The target is a thioesterase from Burkholderia: MPAKRTAISMMFGKHGLVGCGRRSADEFHPEVLSTSALVGVVEEACVRAMRADIRGDQCSIGNVMHFRHLAPTPSQAEVFATATFRMFDGELYWFDVVVADAAGPVASGSHARSIVERSAIGFKTG

The starting binder is a nanobody, numbered sequentially along its chain: QVQLVESGGGLVQAGGSLRLSCAASGSISRIIYFGWYRQAPGKQRELVAAIVEDDVIYYGDFVKGRFTISRGNAKNTVYLQMNSLSVEDTAVYYCAALALTGGGYIAAYWGQGTQVTVSS

Co-folded model of the target and the binder:
């Protein structure tokens, strides 16, 4: 079974993609983290939570992501992500996820992953 | 609706201690995150301490072991024990939470804040 609680922190440093959608390349946009960057952090937390349950010929894949991005984060700020393992439903491992930064809670949601054999998804590309 | 109410702030001499409390009420299924944040005049709000569920804890760098966050047995209350206070700790302290409401969604909530004033 996955670890009950897994916490990671991340500082993204300089990002090329910011969280403010632009109409054109010459628009000003705020220097804030994108929703996709935060989704990546919570996915990593869940991947880490499952590490001990995965054999060398296996990997985990993401299946469900429900994510609410509730507050902006400056692009160079540190974020703290926590994954809580809730249950295995017979097919998927379900996690609750939380993100916070130095200014407040940032995001929350749920994420589900499955364990598969690498050969079942193995594309041999150069 | 969820409401957070802070208490326990006040005036204290440097070197002293205070214990802050935050109580959540309303239509709550679960609170998954509590945080204490502070804001001094002219400064950005900053993390003091946070607890995810009941066991993953973060502290701001300036805390340096002086403060302790804990969650009450009923799980809808969070505390901040503040020891060895200095003038630099003077600020309004806010409680924040991520709560799953009775309506089935998670939202962020903030309290009104409680003033902590440390005199030299």
């Amino acid at each position: 079974m996955p670890a009950k609680r897994t916490a990671i922190s991340m500082m993204f440093g300089k990002h090329g993609l910011v969280g403010c959608g632009r109409r054109s390349a010459d628009e000003f946009h705020p220097e804030v983290l994108s929703t996709s960057a935060l989704v990546g952090v919570v996915e990593e937390a869940c991947v880490r939570a499952m590490r001990a349950d995965i054999r060398g010929d296996q990997c985990s894949i993401g299946n469900v992501m429900h994510f609410r991005h509730l507050a902006p984060t400056p692009s160079q700020a540190e974020v703290f992500a926590t994954a809580t393992f809730r249950m295995f439903d017979g097919e998927l491992y379900w996690f609750d996820v939380v993100v916070a930064d130095a200014a407040g809670p940032v995001a929350s949601g749920s994420h589900a992953r499955s364990i598969v054999e690498r050969s079942a998804i193995g594309f041999k590309t150069g | 609706q969820v409401q957070l109410v802070e208490s326990g702030g006040g005036l204290v001499q440097a070197g002293g201690s205070l214990r802050l409390s935050c109580a959540a009420s309303g239509s709550i299924s679960r609170i998954i995150y509590f945080g204490w944040y502070r804001q001094a005049p002219g400064k950005q709000r900053e993390l003091v301490a946070a607890i995810v569920e009941d066991d993953v804890i973060y502290y701001g760098d300036f805390v340096k072991g002086r403060f302790t966050i804990s969650r009450g047995n009923a799980k809808n209350t969070v505390y901040l024990q503040m020891n060895s206070l200095s003038v630099e700790d003077t600020a309004v302290y806010y409680c924040a939470a991520l709560a799953l409401t009775g309506g089935g969604y998670i939202a962020a909530y903030w309290g009104q804040g409680t003033q902590v004033t440390v005199s030299s």

The site spans several target strands and a loop. Binder Ile32, Tyr33, Val52 and Leu98 cover a nonpolar patch formed by target Val98, Ala100 and Pro105, while framework residues hydrogen-bond to the target backbone from Asp101 to Ala103. In CDR2, binder Glu53 and Asp55 form salt bridges with target Arg86 and Arg5, respectively. All structures and outcomes here are computed predictions, with no laboratory measurement. Each variant is compared with the template, the best design so far.

Arg30Asn + Asp54Leu leaves predicted binding essentially unchanged, and the template stays. Asn30 removes a positive charge near target Arg86 but makes no steady contact, while binder position 54 only grazes target Arg5 with either side chain.

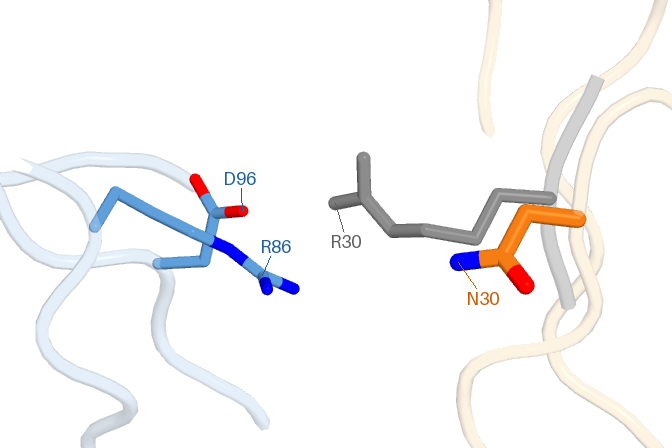
Arg30Asn near target Arg86 and Asp96, with the old side chain gray, the new one orange and target residues blue. Here and below, any dashes link polar atoms that lie close in one sampled model; only those that persist from model to model count as bonds in the text.

Tyr33Ser ranks worse. The tyrosine lies against target Val98, Ala100 and Pro105, and the serine variant cannot be placed reliably. A small polar side chain probably leaves too much of this patch uncovered.

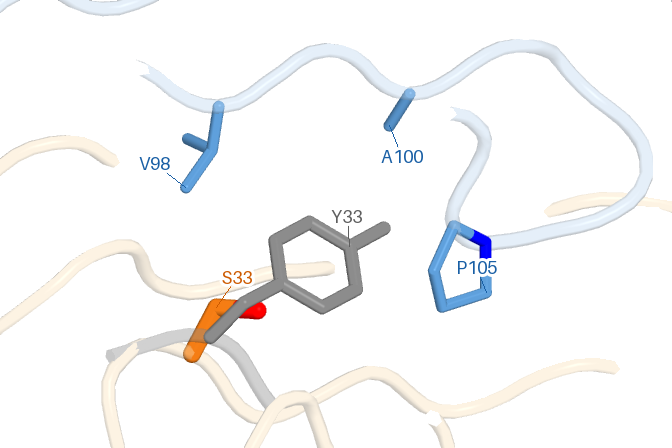
Tyr33Ser with target Val98, Ala100 and Pro105.

For Val52Ile, the predicted effect is negative. Binder Val52 sits against target Thr82 and Val98, where an extra carbon may not fit, although the variant's binding mode is too uncertain to confirm this.

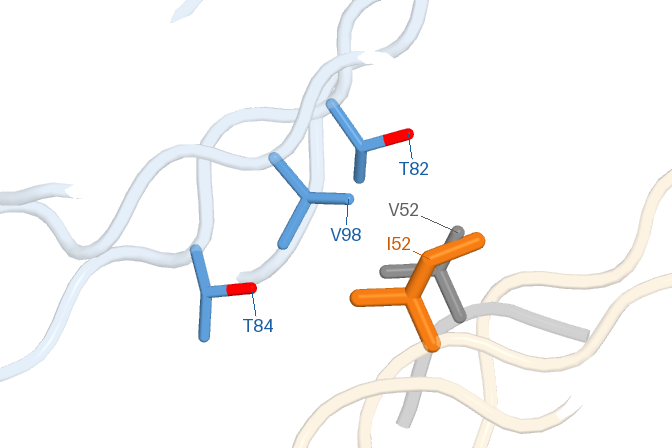
Val52Ile with target Thr82, Thr84 and Val98.

Tyr33Glu + Val56Tyr ranks far lower, and no dependable complex emerges. Glutamate would bring a charge to the nonpolar patch, and tyrosine would add bulk where binder Val56 meets target Arg5 and Thr82. Either could be responsible.

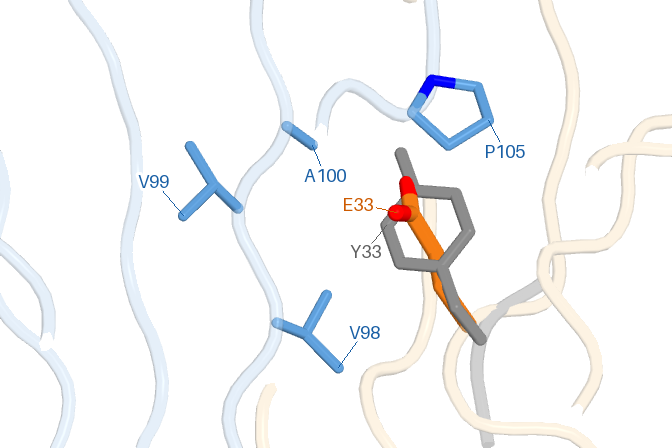
Tyr33Glu, laid onto the template's pose, with target Val98, Val99, Ala100 and Pro105.

Ala107Ser improves predicted binding and becomes the template. The CDR3 alanine has no steady target contact, whereas serine lightly brushes target Arg68 and Leu70. A hydroxyl may suit the arginine's surroundings, but such faint contact explains little.

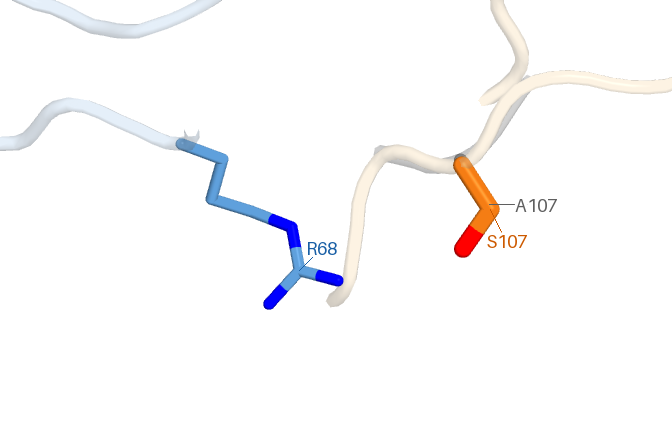
Ala107Ser beside target Arg68.

Ile32Tyr + Ala96Ile is predicted to bind worse. Binder position 32 trades its contact with target Val98 for packing and a hydrogen bond with target Asp96, and binder Arg30 comes to rest against target Arg86. Binder position 96 stays on target Pro105. Lost nonpolar contact or crowding at the proline could outweigh the new bond, but the two substitutions are not separated.

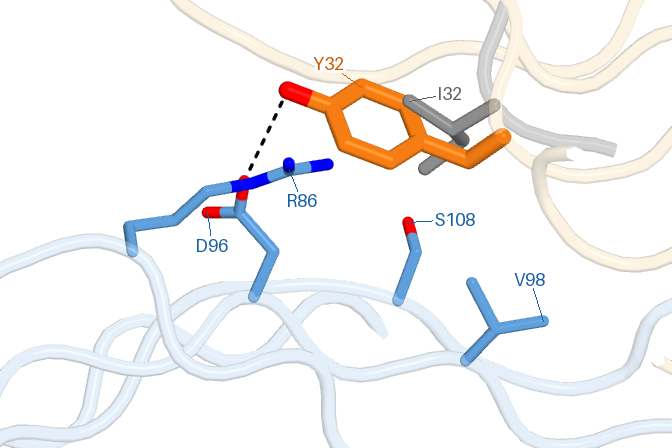
Ile32Tyr with target Arg86, Asp96, Val98 and Ser108.

Val52Ile, now made on the template carrying Ser107, ranks far worse. Both side chains touch target Thr82, so the contacts do not explain the drop. Together with the earlier result, it suggests a space that fits valine closely.

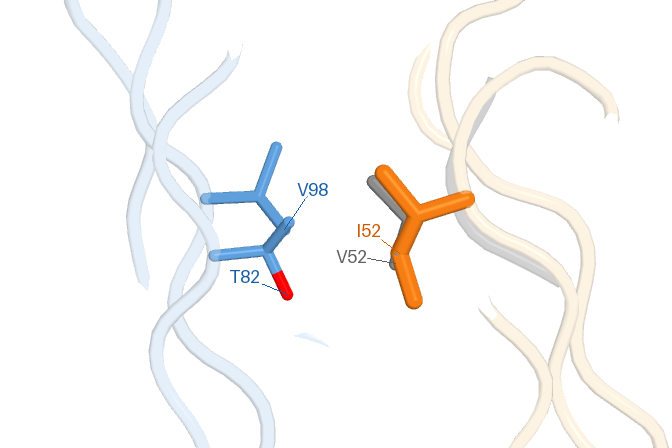
Val52Ile with target Thr82 and Val98.

Asp54Leu + Ile106Asp ranks about level with the template and is not kept. Binder position 54 again just skims target Arg5. Binder Asp106 retains the isoleucine's backbone hydrogen bond to target Arg68 and its packing against target Ser108, and adds a hydrogen bond to that serine. The cost of taking a carboxylate out of water may offset this addition.

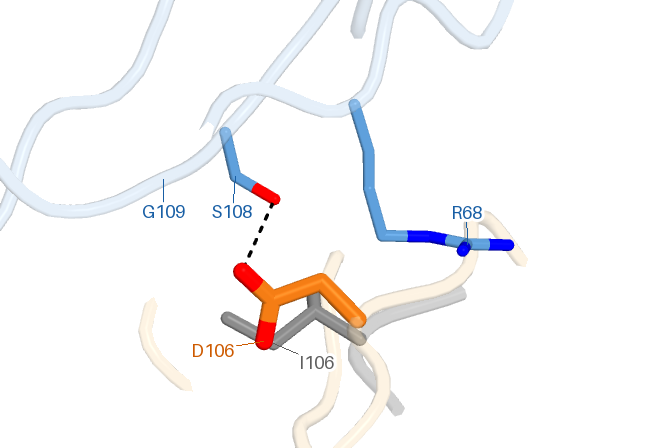
Ile106Asp with target Arg68, Ser108 and Gly109.

Ile32Leu has a positive predicted effect and is carried forward. Leucine keeps the contact with target Val98 and also reaches target Asp96. Elsewhere, binder Arg30 gains contact with target Arg86, and binder Leu98 with target Ser108. Moving the side-chain branch away from the backbone may let CDR1 settle more closely onto the strands.

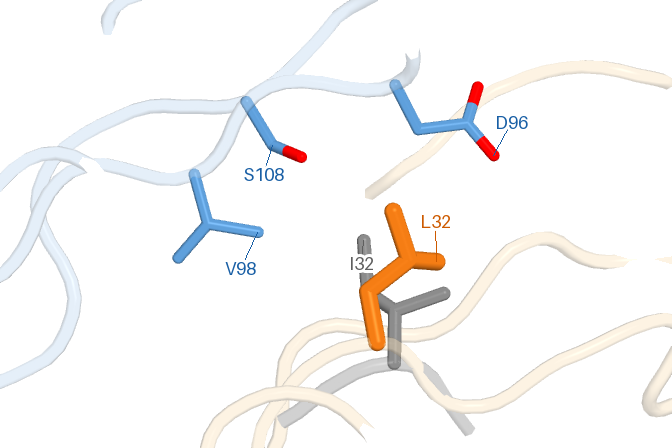
Ile32Leu with target Asp96, Val98 and Ser108.

With Leu98Asn, predicted binding is sharply reduced. This CDR3 leucine lies across target Val98, Pro105 and Ser108, and the variant has no well-defined placement. Asparagine is similar in size but polar, which suggests that the position depends on hydrophobic packing.

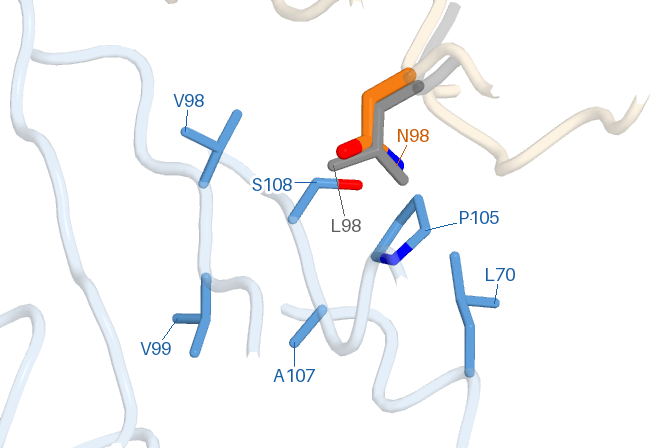
Leu98Asn with target Leu70, Val98, Val99, Pro105, Ala107 and Ser108.

Val56Trp + Tyr58Ile ranks much lower. Trp56 keeps the contact with target Arg5 and adds target Ala7, while Ile58 still meets target Phe80. The losses lie elsewhere: binder Arg30, Leu32 and Val52 no longer rest on target Arg86, Asp96 and Val98, respectively. The pair may shift the binder on the strands, though neither substitution can be blamed alone.

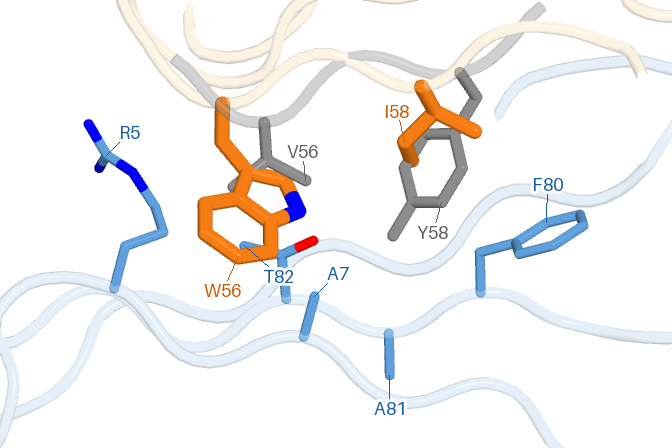
Val56Trp + Tyr58Ile with target Arg5, Ala7, Phe80, Ala81 and Thr82.

Asp54Glu + Leu98Ile is predicted to bind better and becomes the template. Both positions give something up: the salt bridge that Asp54 makes with target Arg5 in the preceding template fades to a slight touch, and binder Ile98 loses target Val98 while keeping Pro105 and Ser108. However, binder Ile106 now packs against target Arg68, and binder Ala108 against target Pro105. A better-seated CDR3 is a plausible reason, with the credit belonging to the pair.

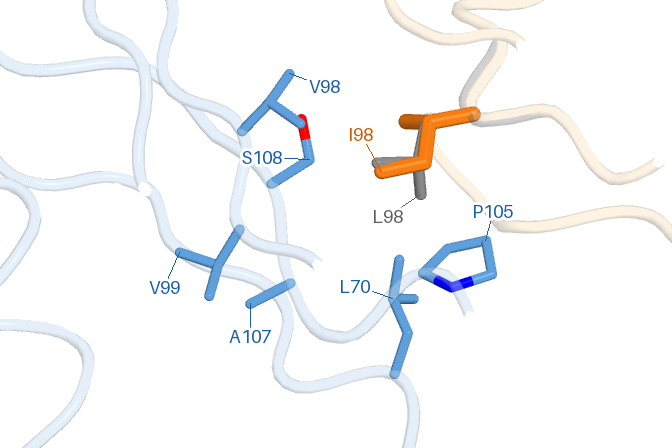
Leu98Ile with target Leu70, Val98, Val99, Pro105, Ala107 and Ser108.

Ile98Val ranks lower. The shorter side chain still meets target Pro105 but no longer reaches target Ser108, so length appears to matter here as well as hydrophobicity.

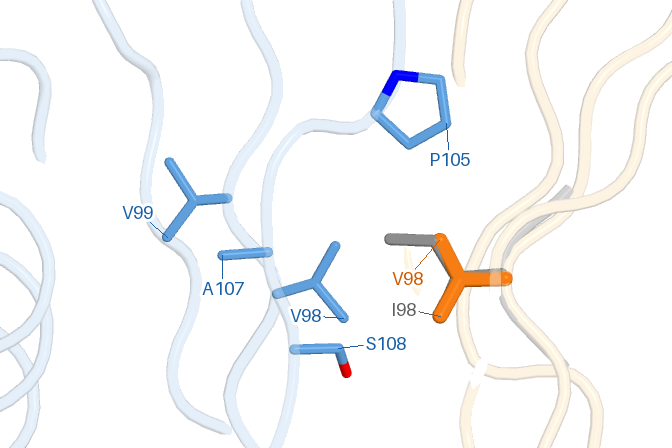
Ile98Val with target Val98, Val99, Pro105, Ala107 and Ser108.

The predicted effect of Asp55Gly is strongly negative. The salt bridge to target Arg5 disappears, and binder Arg30, Glu53 and Ile106 lose their packing against target Arg86, Thr84 and Arg68, respectively. The charge pair probably helps hold the wider interface in place, and glycine may also loosen CDR2.

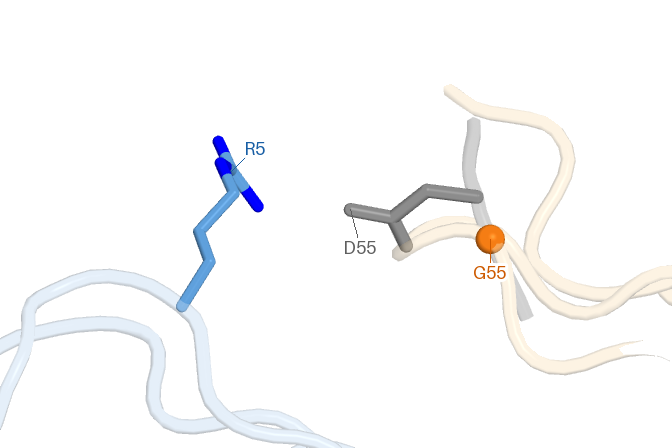
Asp55Gly beside target Arg5.

Glu54Trp reduces predicted binding. Glutamate only brushes target Arg5, and tryptophan makes no lasting target contact. Since variants carrying Leu54 rank about level with their templates, lost charge alone is an unlikely explanation, and the large ring may fit this loop poorly.

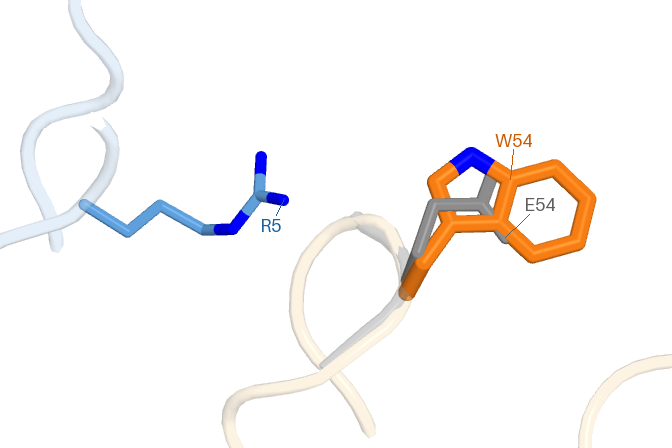
Glu54Trp beside target Arg5.

The best design overall carries Ile32Leu + Asp54Glu + Leu98Ile + Ala107Ser. It ranks far higher than the start, and its interface is predicted with confidence. Its sequence is: QVQLVESGGGLVQAGGSLRLSCAASGSISRILYFGWYRQAPGKQRELVAAIVEEDVIYYGDFVKGRFTISRGNAKNTVYLQMNSLSVEDTAVYYCAAIALTGGGYISAYWGQGTQVTVSS

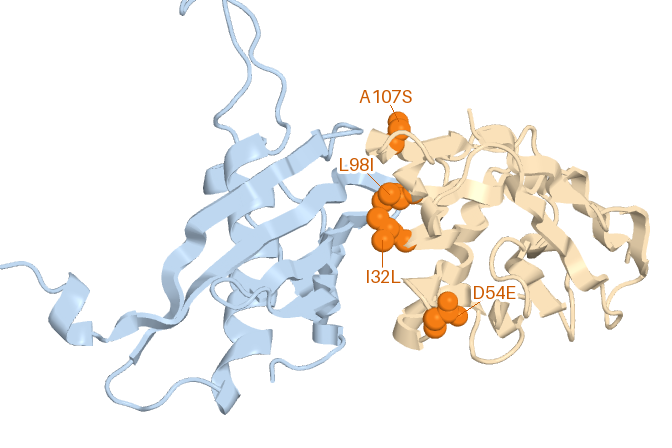
The final complex, with the target pale blue, the binder pale orange and side chains that differ from the start as orange spheres.

Against this target, the predictions favor closely fitted hydrophobic side chains on and around the patch of target Val98, Ala100 and Pro105. On the binder, this means leucine at 32, tyrosine at 33, valine at 52, and isoleucine or leucine at 98. They also favor binder Asp55 opposite target Arg5, and a small polar serine at binder position 107, near target Arg68. The best design retains the Glu53 salt bridge to target Arg86 and the hydrogen bonds from binder Tyr37, Arg45 and Leu47 to the target backbone, although no variant tests these. Binder positions 30, 54 and 106 appear more tolerant, judging from paired substitutions.

The predictions disfavor serine at binder position 33, isoleucine at 52, tryptophan at 54, glycine at 55, and a polar or shortened side chain at 98. Large aromatic residues at 32 or 56, glutamate at 33, and isoleucine at 58 or 96 also warrant caution, though each is seen only alongside another substitution.